The binder covers a mostly helical surface near the C-terminal end of a glycosyltransferase 2-like domain-containing protein from Candidatus Roizmanbacteria. It is a 65-residue minibinder with two helices joined by a loop. All structures and outcomes here come from computational modelling, and none has been confirmed by experiment.

Target sequence: MNNLKIAFVIVTFQTSKKEIWRLKGELESLSFPPNKTIYFIDNTRNNKGYAAGVNKGIKQALAKKADIIFICNPDISLSGLNSSDLLAVFDHFDIAGYAFKQRGATYYGGVLDKKLLSGGLNNLKPAKRFYRCDFVSGSLMGIKREVIEKIGLCDESYFLYYEDVDYCLRAKKSGFRVGIDSRVCYSHEETSADNPQKALYLARNHQRILAKYGTLYQKIYGFAGKLSQFVKSLLYEDRS

Starting binder: SLIEEIEAALKKAYSLISKQLENQANGGSPDDKKFSEEEKQEAKNLIEKFKKVIPKLEEILKKLQ

Predicted starting complex, target first:
């Protein structure tokens, strides 16, 4: 544990220099073993999607033999951490995250709807410190090198959103453990610039999750719901 | 087979849903991405097919608990 090489990969898009410097300073102040490296991947001028940016950073970290690679959004805050022990969780999980505050609530890992496979957040504090989850938020997600060596990089067809869900589901299918340290809490207010196509990216990528990972029941149930919304929109259109 | 029919139905549903999402992204586009009457009827037929299968699958899933 003392010799671990830690990497942070931050994909930025139209992110201010002030925000980058703030996050860099917060990451540098963390109490890790001495080998941590921070990679900023700027997507502003050649945006091939979030997952593509993450993969660029992962490749750089692997070239330097990182043992654990954190994917980190530029709009998180670590200044209010109640514990700087970000590594204990890797005794329990191969992909790990933490609790986080968002808009006045605290969340404890990702939950996939049993019928729809849509991503949600657990708002009930677990009794266990190290808590197994369906997925962890890509806003701060640590990945052991051995996971990447076995299952590969993020799927770049996820231009924005759901790439974290996809990766966690792939890892679990390969026998890796996914969970959080519920006693470490960061902040993510999701204050990035408004994306007017957010709902579209979420809907398209949820459809991909259903197609790729859904049981027969989940696919039928989920697509029936999506088709029902489609038919309703046709009836509204016909009224005009 | 029944499985092949369901998989074909899922592919058709995926295609229709994808086209609808594309129309929403274009926000008030001209008529160039409208659905034909055949596509509208296909969507309704797919919903009916899925509605028949869902309760049967839910009963099977209950027996596996």
């Amino acid at each position: 544990m003392n010799n671990l090489k830690i990497a942070f990969v931050i994909v930025t898009f139209q992110t201010s220099k002030k925000e980058i410097w703030r996050l860099k300073g917060e990451l540098e102040s963390l109490s890790f073993p001495p080998n941590k490296t921070i990679y900023f991947i700027d997507n502003t001028r050649n945006n091939k999607g979030y997952a593509a940016g993450v993969n660029k950073g992962i490749k750089q970290a692997l070239a330097k033999k990182a043992d654990i690679i954190f994917i980190c959004n530029p709009d998180i805050s670590l200044s209010g951490l109640n514990s700087s022990d970000l590594l204990a969780v890797f005794d329990h999980f191969d992909i790990a995250g933490y609790a986080f505050k968002q808009r006045g609530a605290t969340y404890y890992g990702g939950v996939l709807d049993k019928k729809l496979l849509s991503g949600g957040l657990n708002n009930l504090k677990p009794a266990k410190r190290f808590y197994r989850c369906d997925f962890v938020s890509g806003s701060l997600m640590g990945i052991k090198r051995e996971v990447i060596e076995k299952i590969g990089l993020c799927d770049e067809s996820y231009f924005l959103y759901y790439e974290d869900v996809d990766y966690c589901l792939r890892a679990k299918k390969s026998g890796f453990r996914v969970g959080i340290d519920s006693r470490v809490c960061y902040s993510h207010e999701e204050t990035s610039a408004d994306n007017p196509q957010k709902a579209l990216y979420l809907a398209r990528n949820h459809q991909r999750i259903l197609a790729k990972y859904g049981t027969l029941y989940q696919k039928i149930y989920g697509f029936a719901g999506k088709l029902s919304q489609f038919v309703k929109s046709l009836l509204y259109e016909d009224r005009s | 087979s029944l499985i092949e029919e369901i998989e074909a139905a899922l592919k058709k549903a995926y295609s229709l849903i994808s086209k609808q999402l594309e129309n929403q992204a274009n926000g008030g586009s001209p008529d160039d991405k409208k659905f034909s009457e055949e596509e509208k009827q296909e969507a309704k037929n797919l919903i009916e097919k899925f509605k028949k299968v869902i309760p049967k699958l839910e009963e099977i899933l209950k027996k596996l608990q």

Each step makes a substitution in the baseline, the best design so far, and is compared with it. Numbers up to 65 refer to the binder, and higher ones to the target.

What does L16P do in the binder's first helix?

Prediction: It is severely damaging. Leu16 only grazes the target's Leu227 and Phe230, yet with Pro16 the complex cannot be modelled with confidence. Proline cannot donate a backbone hydrogen bond, so it probably disrupts the helix that presents the neighbouring side chains.

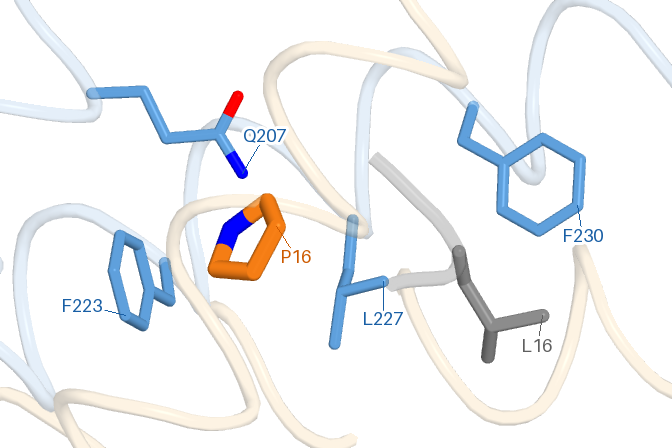
L16P laid onto the baseline's pose near Leu227 and Phe230, with the old side chain gray, the new one orange and target residues blue. Only one of the repeated predictions is pictured each time, with dashes for its possible hydrogen bonds; some don't hold up in repeat predictions, and the text doesn't count them.

How does I47A, in the second helix, compare?

Prediction: It ranks better and becomes the baseline. Ile47 rests against the target's Leu227 and Val231, which Ala47 hardly reaches. Meanwhile the binder's Phe50 gains contact with Phe223, and Leu46 leaves Leu227. A smaller side chain may let the helix settle differently, though the contacts alone do not explain the gain.

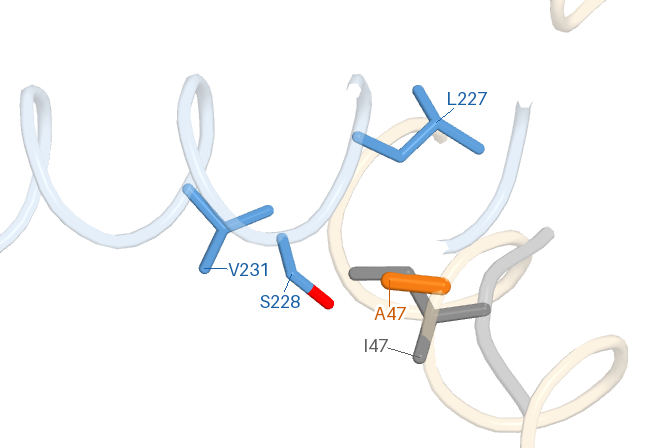
I47A beside the target's Leu227, Ser228 and Val231.

What follows from S18H in the first helix?

Prediction: It is neutral, and Ser18 stays. The serine hydrogen-bonds to the target's Gln207, whereas histidine merely brushes Gln207 and Arg208. That bond therefore seems to contribute little.

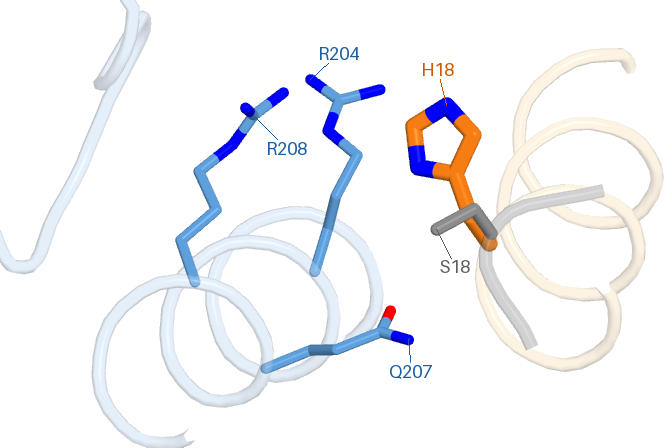
S18H with the target's Arg204, Gln207 and Arg208.

What about Q24L, further along that helix?

Prediction: It is tolerated without gain, so the baseline stands. Glutamine and leucine both lie against the target's Leu200, and making this contact more hydrophobic brings no evident benefit.

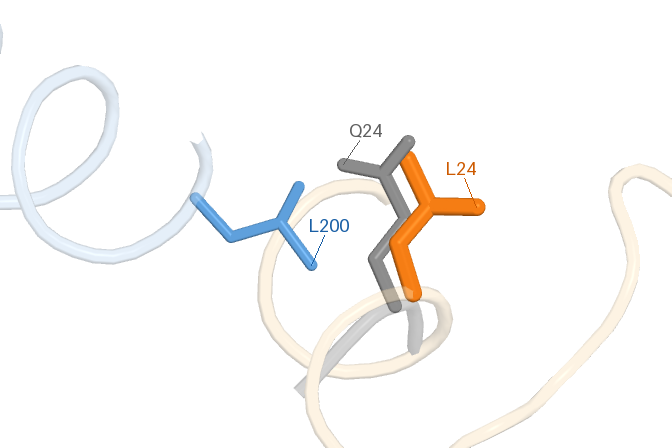
Q24L next to the target's Leu200.

How does the second helix respond to F50A?

Prediction: The variant ranks worse and is dropped. Phe50 spans the target's Ile220, Phe223, Ala224 and Leu227, while alanine reaches only Ala224. A methyl group probably leaves too much of this hydrophobic patch uncovered.

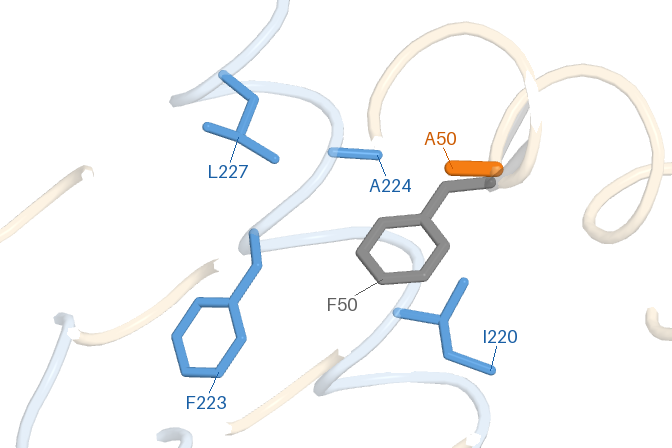
F50A among the target's Ile220, Phe223, Ala224 and Leu227.

And F50K, at the same position?

Prediction: Modelled binding is far weaker, and Phe50 remains. No reliable binding arrangement emerges to replace the ring's contacts. Lysine has length, but it would likely bury a charge among nonpolar side chains, which appears costlier than leaving a gap.

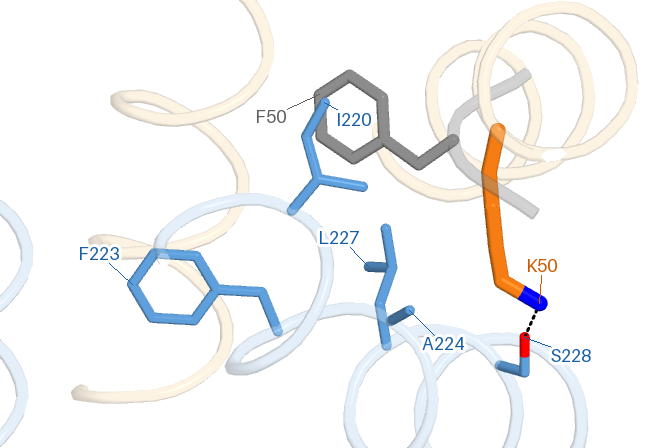
F50K with the target's Ile220, Phe223, Ala224, Leu227 and Ser228.

What happens with L57S, later in the second helix?

Prediction: It is strongly deleterious and is discarded. Leu57 touches the target's Tyr217 and Ile220, but serine keeps only Tyr217. Its short, polar side chain is presumably a poor cover for an aromatic ring and an aliphatic neighbour.

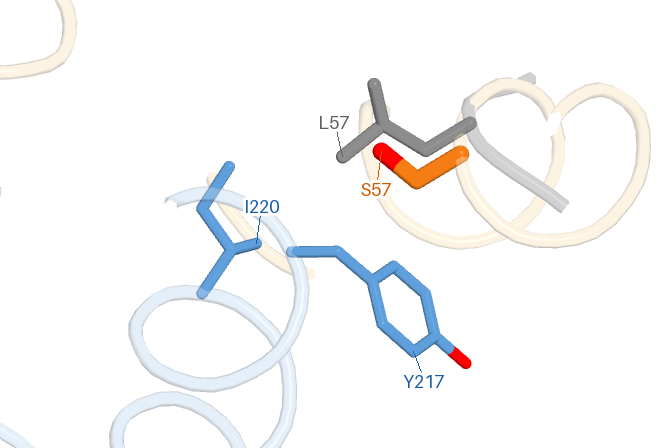
L57S beside the target's Tyr217 and Ile220.

How does L10D fare in the first helix?

Prediction: Computed affinity is much lower, so Leu10 is kept. Leucine nestles against the target's Lys219, Ile220 and Phe223. Aspartate only skims these and Leu216, and the binder's Ala13 loses Leu227. No salt bridge forms with Lys219, suggesting that this site needs nonpolar packing despite the nearby charge.

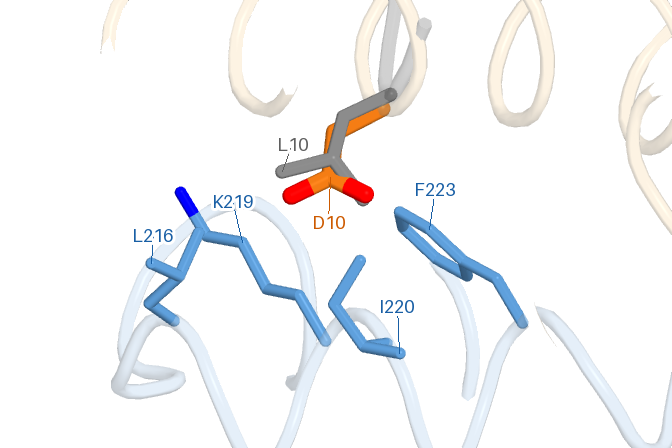
L10D among the target's Leu216, Lys219, Ile220 and Phe223.

What is the effect of E58I in the second helix?

Prediction: It ranks far worse, leaving the baseline unchanged. Glu58 both leans on the target's Tyr217 and hydrogen-bonds to it. With isoleucine, the model finds no dependable placement for the binder. Isoleucine's side chain cannot hydrogen-bond, which may be part of the cause.

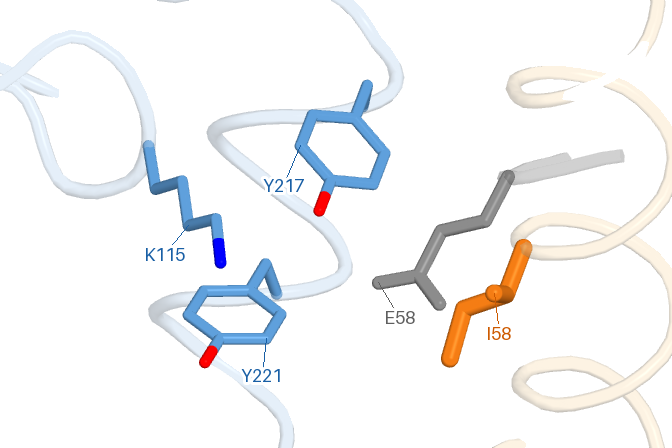
E58I near the target's Lys115, Tyr217 and Tyr221.

Back at position 50, what does F50L do?

Prediction: It ranks about level with the baseline, which keeps Phe50. Leucine holds on to the target's Ile220, Phe223 and Ala224, though not Leu227. Elsewhere the binder's Ile17 trades Phe223 for Phe230, and Ile6 loses Leu216. Together with alanine and lysine, this suggests that position 50 needs hydrophobic bulk, with a ring being optional.

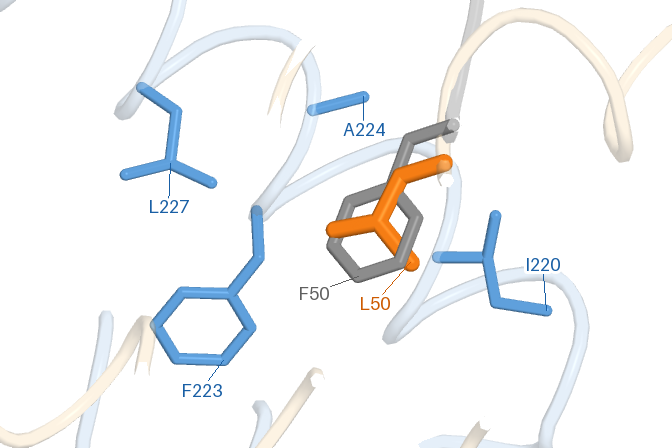
F50L against the target's Ile220, Phe223, Ala224 and Leu227.

What comes of A25L, near the end of the first helix?

Prediction: It is advantageous and is carried forward. Ala25 scarcely meets the target's Gln197, Leu200 and Arg204. Leucine packs against these and Tyr201, and a backbone hydrogen bond forms with Gln197. Filling this space apparently outweighs the loss of a backbone hydrogen bond between the binder's Tyr14 and Gln207.

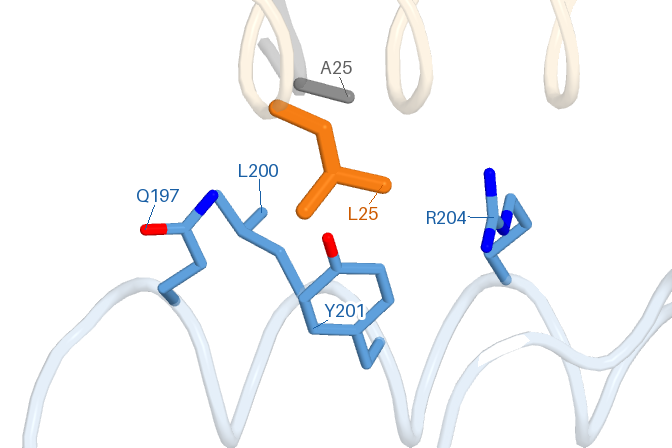
A25L with the target's Gln197, Leu200, Tyr201 and Arg204.

How does the connecting loop take F35Q?

Prediction: It is highly damaging, and Phe35 stays. The phenylalanine lies against the target's Phe230, and the glutamine variant yields no trustworthy model of the complex. A polar amide likely cannot replace this ring-to-ring contact, and the ring may also help organize the loop.

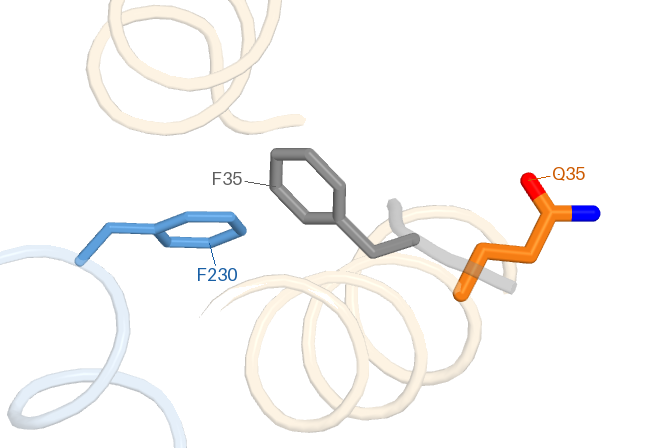
F35Q laid onto the baseline's pose beside the target's Phe230.

Where does Q20M, in the first helix, rank?

Prediction: It is neutral and is not adopted. Methionine meets the target's Phe230, as glutamine does. Both are long and flexible, and polarity seems to matter little for this contact.

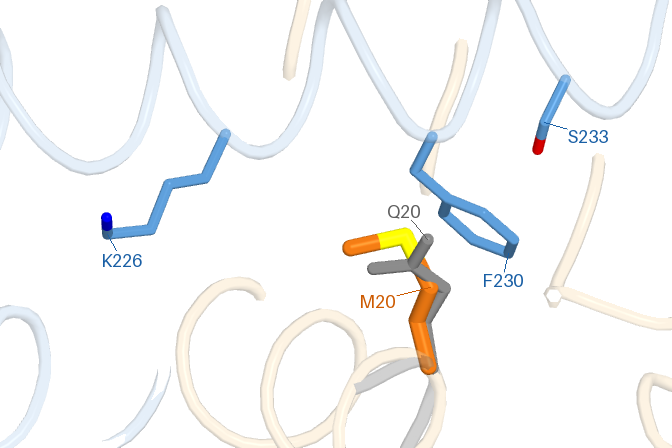
Q20M near the target's Lys226, Phe230 and Ser233.

Returning to position 58, what does E58Y bring?

Prediction: Expected binding is far weaker, so Glu58 is retained. In the current baseline, glutamate forms a salt bridge with the target's Lys115 alongside its hydrogen bond and packing with Tyr217. Tyrosine makes no stable contact with the target. The binder's Ile6 gains Ile220, while Ala13 loses Phe223. Since isoleucine also fares badly, the carboxylate and its reach probably matter here.

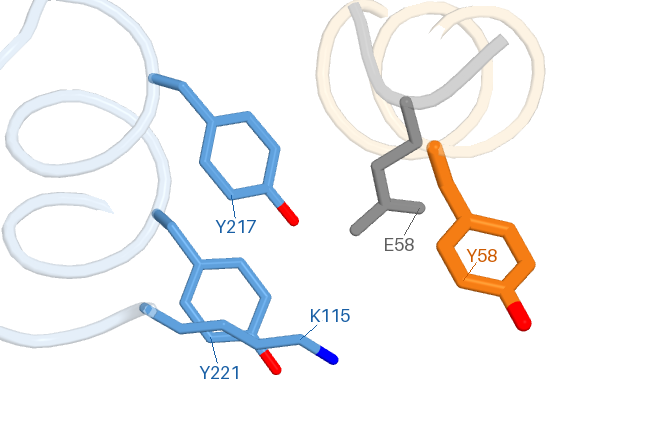
E58Y near the target's Lys115, Tyr217 and Tyr221.

What does I6L do early in the first helix?

Prediction: It is beneficial and joins the baseline. Ile6 contacts the target's Leu216, whereas Leu6 covers Ile220 too, and the binder's Ile17 picks up Phe230. Leucine is the same size as isoleucine but branches further from the backbone, which may fit this surface better and generally suits a helix.

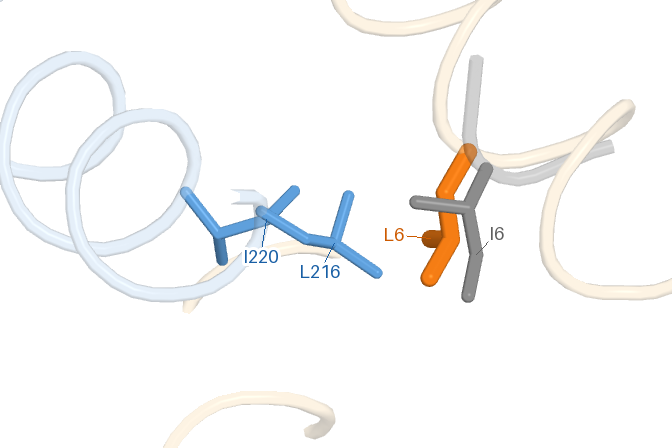
I6L beside the target's Leu216 and Ile220.

The best design overall carries I6L/A25L/I47A. It ranks far better than the starting binder, and its interface is predicted with confidence.

Final binder: SLIEELEAALKKAYSLISKQLENQLNGGSPDDKKFSEEEKQEAKNLAEKFKKVIPKLEEILKKLQ

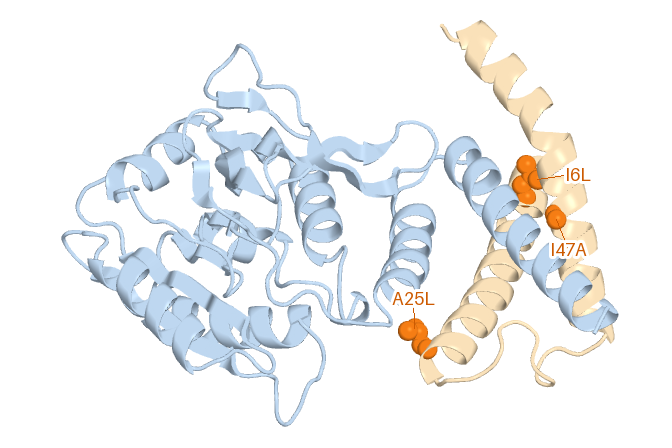
The whole final complex, with the target pale blue, the binder pale orange and the side chains that differ from the start shown as orange spheres.

For this target, the predictions favor hydrophobic cover along the strip from Leu216 and Tyr217 through Ile220 and Phe223 to Leu227 and Phe230. On the binder, that means leucine at 6, 10 and 57, phenylalanine or leucine at 50, and phenylalanine at 35 in the loop. They also favor leucine at 25, reaching toward the target's Leu200 and Tyr201, and glutamate at 58 as a partner for Tyr217. More bulk does not always help, as alanine ranks above isoleucine at 47. Positions 18, 20 and 24 accept the substitutions tried, without gain. The binder's Ala13, Tyr14, Ile17, Leu21, Ile54 and Leu61 also line the modelled interface, but their importance is untested.

The predictions argue against proline at 16 within the first helix, charge at 10 or 50, small side chains at 50 or 57, a polar amide at 35, and isoleucine or tyrosine in place of Glu58.